The target is an MmcQ/YjbR family DNA-binding protein from Erysipelothrix.

Target sequence: MKPEKIKQVCLQNKGTVYDFKEEWNAERALVGGKMYLMMGTNKEGDPIVTVKAEPSEGARYREMYPGIITEGYYMNKVHWISIRMDKEVDETLIETLINESYELIFKSLTKKMQTEIK

Starting minibinder, 85 residues: NDEDENDPDVDWDEVGEALFRRIRTAVSIYREAQGKPSPDTDRFARDAERLQRQAERSSGPRKARIVRQAARLFRSWKRRVAGAQ

A model of the two together, with the target as the first chain:
């Protein structure tokens, strides 16, 4: 999936702010001030997208896609996974993972914030 | 590691600068993803900043030892945060 398509999928999620964090050299998608996607490179320079996942689902994806879906780059590996964007991955799966990450972060927001966004 | 310290071709200024930049980036990413204070990470960041200042005032084998110490702390911190729930 191309980087521009990833941004487009993120922007379809209500309340998304999409920015570039120079200190990380990475693009981010946030909702209610909380990040649900980071797009950049790992220390080897490989292109990755990092998203939040339910712990059991994240572990299962890492097992199913060894070398493609890995522990979240510099994040809590129980809750975050990284997807190699230079590898062949079903675009529908990537969209699902982005949208599930959005929902996880959205549900973690205060009730007031959730109401203001929806 | 030990062989890097004694290698006259290793540019410890450059290696150190790259390492400390990676540490700051990793800490920043982790803090953002965590969303709440982490005393362990705050302690690591303070130690790394201290080691960076010491390395900047050092040269040769002393700088190499300080940079390697920072690298060991970074590896240890990464292991701890990878296992946190």
């Amino acid at each position: 999936m191309k980087p521009e398509k990833i941004k487009q999928v993120c922007l379809q999620n209500k309340g998304t702010v999409y920015d570039f964090k120079e200190e990380w050299n990475a693009e981010r998608a946030l909702v209610g001030g909380k990040m649900y996607l980071m797009m950049g490179t790992n220390k080897e320079g490989d292109p990755i997208v990092t998203v939040k996942a339910e712990p059991s689902e994240g572990a299962r994806y890492r097992e199913m896609y060894p070398g493609i879906i890995t522990e979240g780059y510099y994040m809590n590996k129980v809750h975050w996974i990284s997807i190699r964007m230079d590898k062949e991955v079903d675009e529908t799966l990537i969209e699902t993972l982005i949208n599930e990450s959005y929902e996880l972060i959205f549900k973690s927001l205060t009730k007031k914030m959730q109401t203001e966004i929806k | 590691n030990d062989e890097d310290e004694n290698d006259p071709d290793v540019d410890w200024d450059e290696v150190g600068e790259a390492l400390f930049r990676r540490i700051r980036t990793a800490v920043s990413i982790y803090r953002e993803a965590q969303g709440k204070p982490s005393p362990d990470t705050d302690r690591f960041a303070r130690d790394a900043e201290r080691l960076q200042r010491q390395a900047e005032r050092s040269s040769g084998p002393r700088k190499a030892r300080i940079v390697r110490q920072a690298a060991r702390l970074f590896r240890s911190w990464k292991r701890r945060v990878a296992g946190a729930q």

All structures and binding outcomes below are computed predictions, with no experimental measurements behind them.

## Design 1: T41A

Binder T41, in helix 2, had no lasting contact with the target. Checked in silico, T41A looked like a large upgrade on the starting design and was carried forward.

A41 made no contact either, but the interface changed elsewhere. Binder Y30 gained packing and a backbone-to-backbone hydrogen bond with target Y74. Binder R22 and K78 lost their like-charge encounters with target K43, and R22 packed against it instead. Binder T25 gave up a hydrogen bond to the backbone of target E23. Alanine favors helices and may have adjusted the fold, though any such effect was indirect.

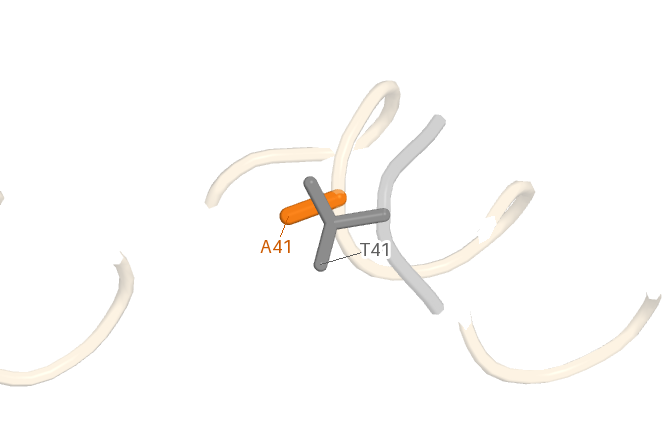
T41A, with the old side chain in gray and the new in orange; target residues, blue in close-ups, are too distant to appear here. Only one of the repeated predictions is pictured each time, with dashes for its possible hydrogen bonds; a bond that most other predictions lack is treated as absent in the text.

## Design 2: A33Y+Q85S

Binder A33, in helix 1, rested against target M75 and W80, while the terminal Q85 grazed target N42, T70 and Y73. With A33Y+Q85S, the binder was predicted to end up binding far worse than the best design so far.

No reliable binding position emerged, and the pair was dropped. Tyrosine may have been too bulky for alanine's place, but this design could not separate the two mutations.

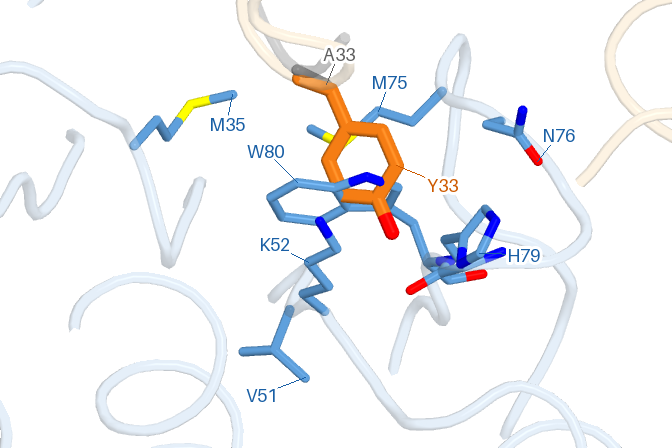
A33Y overlaid on the earlier pose, among target residues including M35, M75 and W80.

## Design 3: D11N+L73A

Neither binder D11, in a loop, nor L73, in helix 3, touched the target consistently. In simulations of the complex, D11N+L73A bound far less favorably than the best design so far and was set aside.

The new residues also stayed off the target, yet the binder shifted and its Y30 stopped packing against target Y74. Shortening L73 might have loosened the helical bundle, although direct contacts did not explain the loss.

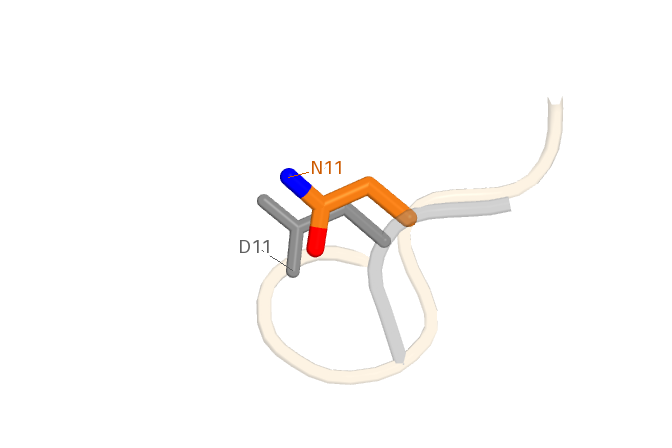
D11N, with no target residue near enough to show.

## Design 4: Y30K+F74H+A84V

Binder Y30, in helix 1, lay against target Y74, M75 and N76 and shared a backbone hydrogen bond with Y74. Binder F74, in helix 3, also met target Y74, and A84 in the tail brushed target Y73. In silico, the affinity of Y30K+F74H+A84V declined relative to the best design so far.

The binder docked differently, with none of the new residues in steady contact. Trading two aromatic side chains for more polar ones probably weakened the packing around target Y74. None of the mutations was kept.

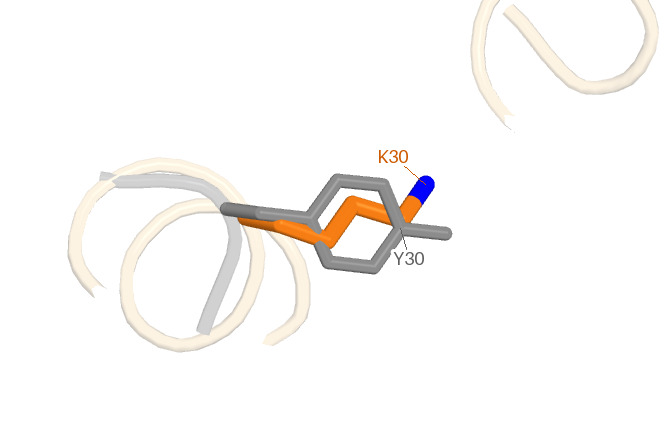
Y30K, with the old binder overlaid on the new pose and no target residue in range.

## Design 5: K36E

Binder K36 sat in the loop after helix 1, without a stable target partner. Checked computationally, K36E looked like a wash, and the best design so far stayed unchanged.

E36 found no partner either, which may be why reversing the charge mattered so little.

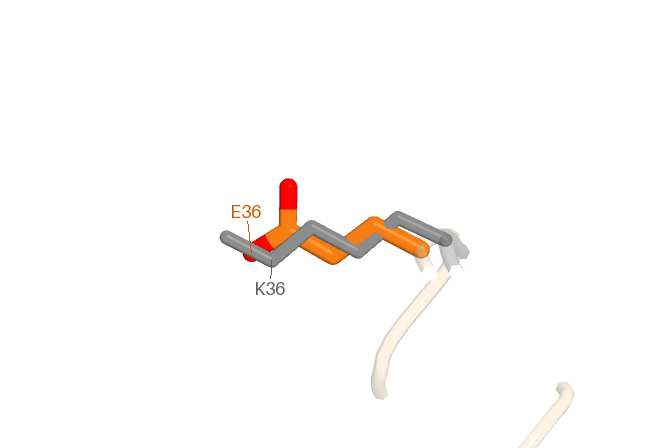
K36E, too far from the target for any of its residues to appear.

## Design 6: K36E+D40E+R75E

K36E returned alongside mutations at binder D40 in helix 2 and R75 in helix 3, all positions without persistent target contact. As for K36E+D40E+R75E, the binder ended up with better predicted binding, and all three mutations were carried forward with T41A.

None of the glutamates engaged the target, so contacts left the gain unexplained. A more negative overall charge or altered helix stability could have contributed, but no single mutation could be credited.

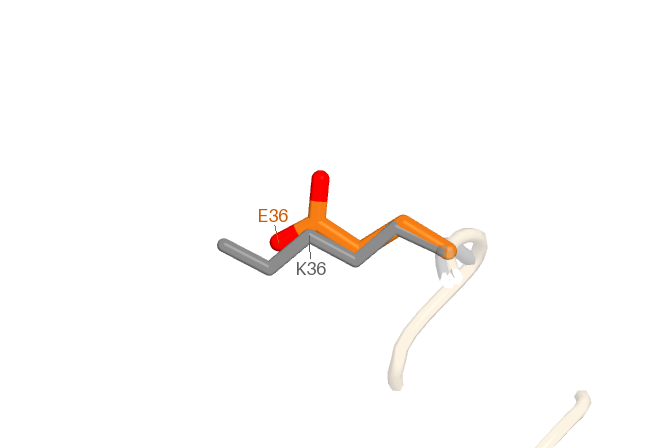
K36E in the triple mutant, with no target residue close enough to draw.

## Design 7: A41T+K78L

Binder A41, away from the interface, reverted to threonine. Binder K78, in helix 3, had a backbone hydrogen bond with target K77 and became leucine. In the modelled complex, A41T+K78L bound more favorably than the best design so far and replaced it.

L78 kept the hydrogen bond and added packing against target Y74. T41 stayed out of contact, and binder V81 lost a backbone hydrogen bond with target K77. Leucine against an aromatic ring was a plausible source of the gain, though it was not tested alone. Alanine at binder position 41 was evidently dispensable in this combination.

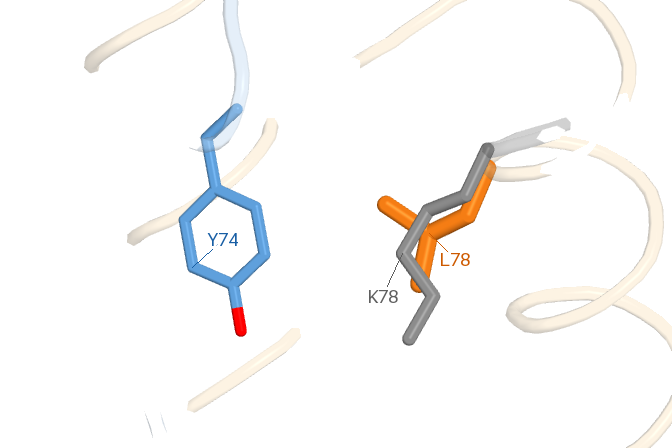
K78L beside target Y74.

## Design 8: S28M+R79W

Binder S28, in helix 1, both packed against and hydrogen-bonded to target W24. Binder R79, in helix 3, had a backbone hydrogen bond with target K77. The computed affinity of S28M+R79W fell far below that of the best design so far.

The variant could not be placed with confidence and was discarded. Methionine lacks serine's hydroxyl and may have crowded target W24, although the new tryptophan could also have interfered.

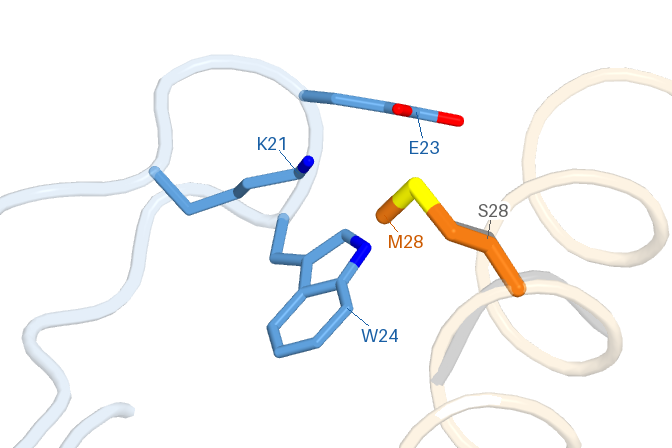
S28M superimposed on the earlier pose, near target K21, E23 and W24.

## Design 9: A33Y

Binder A33, still tucked against target M75 and W80, was now mutated alone. Checked in silico, A33Y looked like a large downgrade and was not kept.

Again there was no dependable pose, showing that this mutation sufficed without Q85S. The helix probably approached target M75 and W80 too closely to admit a ring.

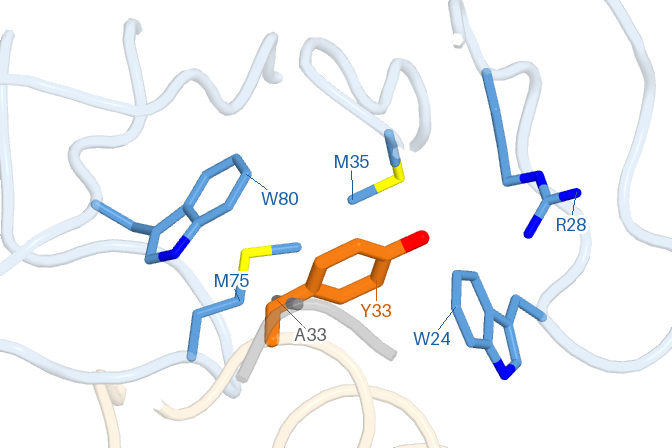
A33Y with target W24, R28, M35, M75 and W80.

## Design 10: S28T

Binder S28, the hydrogen-bond partner of target W24, became threonine, which retains a hydroxyl and adds a methyl group. With S28T, the binder was predicted to bind far worse, so serine stayed.

T28 only skimmed target W24, and the hydrogen bond was gone. The branched side chain likely could not aim its hydroxyl as serine had, suggesting that shape mattered here as well as polarity.

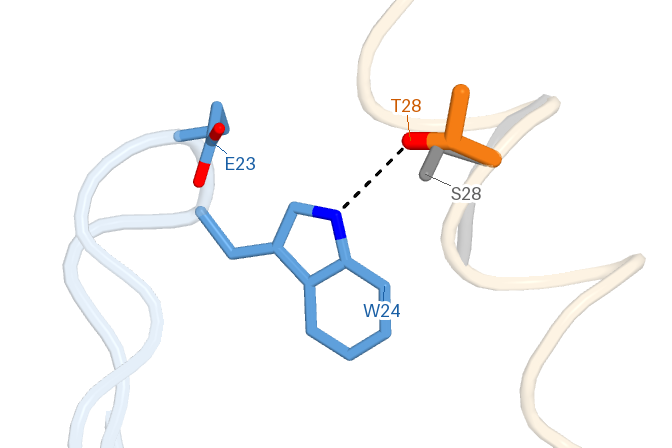
S28T next to target E23 and W24.

## Design 11: A26T+I29Q

In binder helix 1, A26 touched target Y74, and I29 nestled among target W24, M38, Y74 and M75. In simulations, A26T+I29Q bound far less favorably than the best design so far and was dropped.

The binder adopted another pose, where neither new residue held a contact. A polar amide probably suited the aromatic and methionine patch poorly, and threonine may have crowded target Y74.

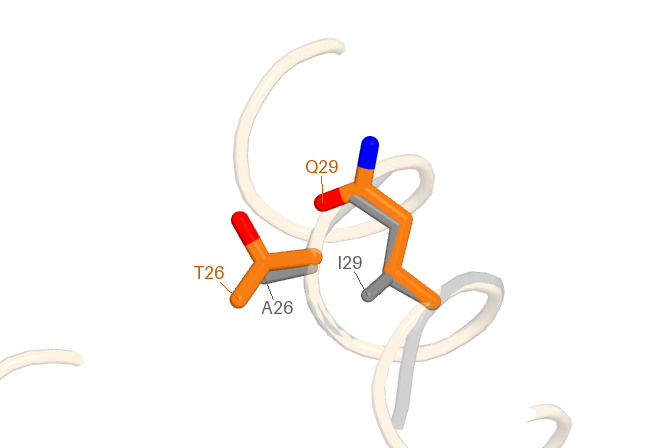
A26T+I29Q, with the old binder placed on the new pose and no target residue near enough to show.

## Design 12: Q34P+G83A

Binder Q34, in helix 1, hydrogen-bonded to target N76. In the tail, G83 made backbone-to-backbone hydrogen bonds with target G72, Y74 and M75. In silico, the affinity of Q34P+G83A declined steeply, and neither mutation was retained.

No trustworthy complex was obtained. Proline could have distorted the helix, while alanine could have obstructed the tail's close approach to the target loop.

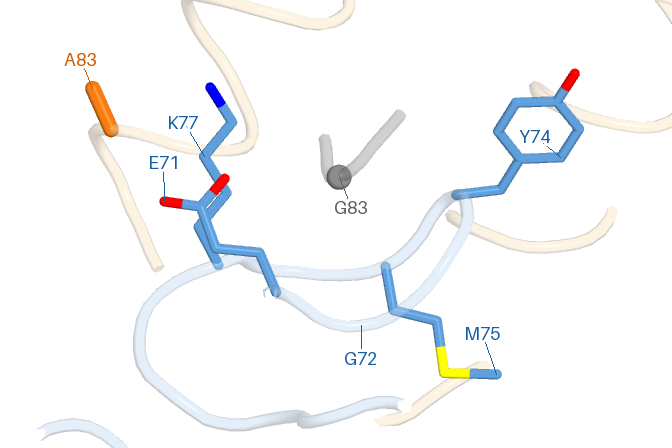
G83A overlaid on the earlier pose, with target E71, G72, Y74, M75 and K77.

## Design 13: Q34R+L78K

Binder Q34 had its hydrogen bond to target N76, while L78 leaned on target Y74 and made a backbone hydrogen bond with target K77. Checked computationally, Q34R+L78K looked like a major downgrade and was left behind.

The pose shifted and both bonds disappeared. R34 met target V78, and K78 still reached target Y74. Binder R22 came off target K43, and binder Y30 lost its packing and backbone bond with target Y74. Since lysine had served at position 78 earlier, Q34R or the combined positive charge may have deepened the loss.

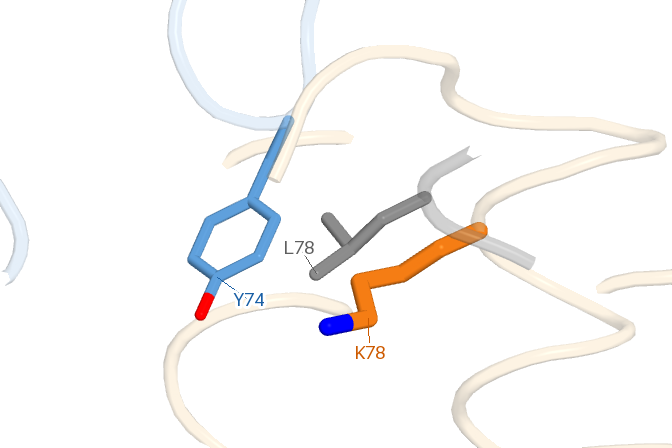
L78K alongside target Y74.

## Design 14: R22L+L78M+Q85L

Binder R22, in helix 1, lay against target K43 and Y74, and L78 contacted target Y74 and K77. Binder Q85 touched target T70 and made a backbone hydrogen bond with target N42. As for R22L+L78M+Q85L, predicted binding ended up far worse, and the set was discarded.

M78 preserved leucine's contacts. L22 kept only target Y74, while L85 exchanged target N42 and T70 for K43. This pointed tentatively to positions 22 and 85, where leucine offered less reach and no polar tip.

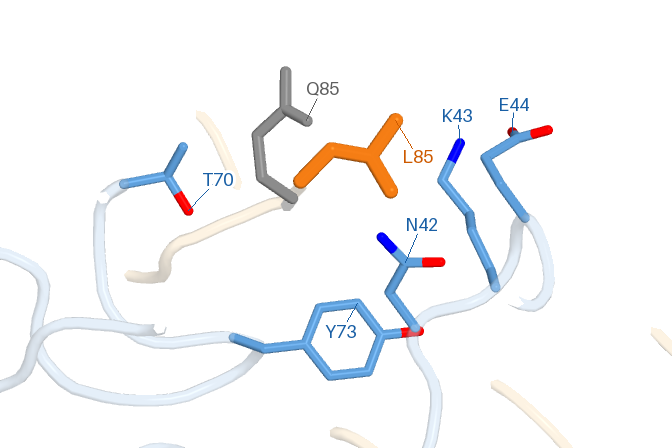
Q85L among target N42, K43, E44, T70 and Y73.

## Design 15: G83R

Binder G83, whose backbone paired with target G72, Y74 and M75, was changed alone. In simulations of the complex, G83R bound far less favorably than the best design so far, and glycine remained.

R83 held no stable contact. Binder Y30 also lost its hold on target Y74, and L78 its bond to target K77. Glycine's small size and backbone freedom probably let the tail fit against this loop, supporting neighboring contacts.

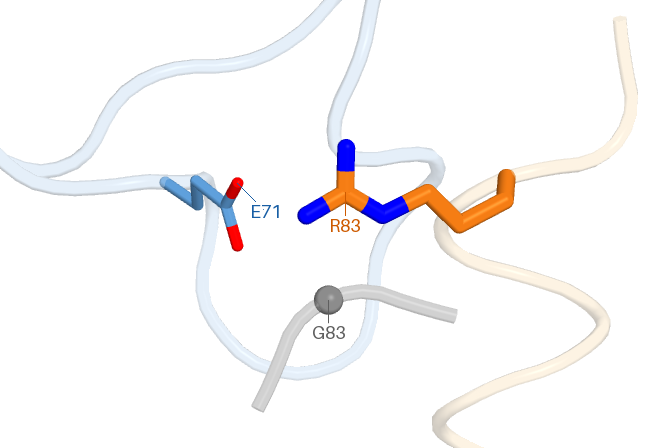
G83R near target E71, with the old binder superimposed on the new pose.

## Design 16: I29L+E32R+A33N

Along binder helix 1, I29 contacted target W24, M38, Y74 and M75, and A33 met target M75 and W80. Between them, E32 touched target W24 and formed a salt bridge with target R28. The computed affinity of I29L+E32R+A33N dropped far below that of the best design so far.

The variant had no convincing placement and was not kept. Arginine would be expected to repel target R28, and leucine and asparagine may have spoiled the hydrophobic fit, but their shares were unresolved.

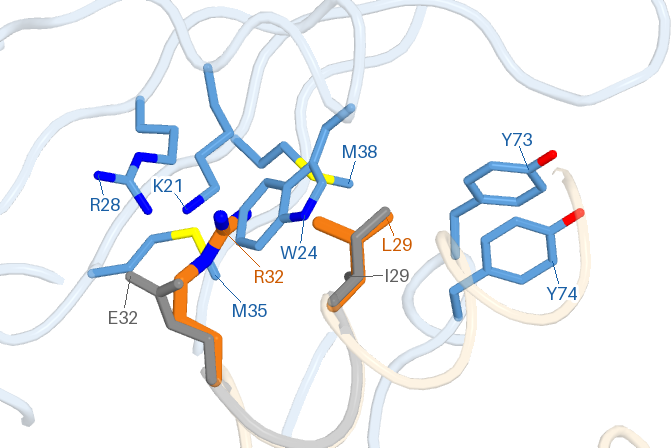
I29L+E32R overlaid on the earlier pose, with target residues including W24, R28, M38 and Y74.

## Design 17: S28M+I29M+A82G

Binder S28 hydrogen-bonded to target W24, I29 occupied the adjoining hydrophobic patch, and A82 in the tail touched target Y74. Checked in silico, S28M+I29M+A82G looked like a severe downgrade and was dropped.

Its position on the target was uncertain. As with the other mutations at binder position 28, losing serine's fit was a plausible cause, though the flexible M29 and the missing methyl at position 82 could also have contributed.

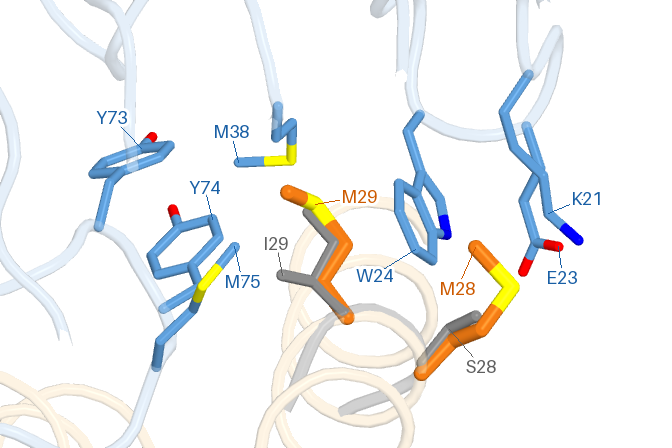
S28M+I29M placed on the earlier pose, near target residues including W24, M38, Y74 and M75.

## Final design

Design 7 was the best overall, with a confidently modelled interface and far better predicted binding than the start. It carried K36E+D40E+R75E+K78L, with T41A having been reversed.

Final sequence: NDEDENDPDVDWDEVGEALFRRIRTAVSIYREAQGEPSPETDRFARDAERLQRQAERSSGPRKARIVRQAARLFESWLRRVAGAQ

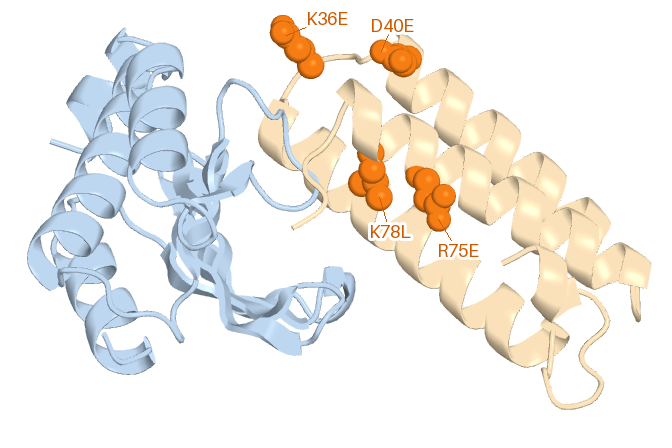
The final complex, with the target in pale blue, the binder in pale orange and side chains differing from the start as orange spheres.

## What the target wants

The predictions favored a binder that surrounded target Y74 and laid helix 1 across target W24, M38, M75 and W80. On that helix, they favored hydrophobic I29 at the center, aromatic Y30 beside it, and small residues at A26 and A33. Around these, binder T25 touched target W24 and S28 hydrogen-bonded to it, E32 paired with target R28, Q34 bonded to target N76, and R22 reached target K43 and Y74.

Binder F74, L78 and A82 supplied further nonpolar packing against target Y74. Backbone hydrogen bonds tied binder L78 and R79 to target K77, Q85 to target N42, and G83 to target G72, Y74 and M75.

The clearest predicted penalties came from enlarging binder S28, A33 or G83, each tested alone. Combined mutations also argued, less directly, against polar replacements at I29, Y30 and F74, and against added positive charge at E32, Q34 and L78. Away from the interface, the predictions favored a set of added glutamates but strongly disfavored D11N+L73A, so even positions without target contacts called for care.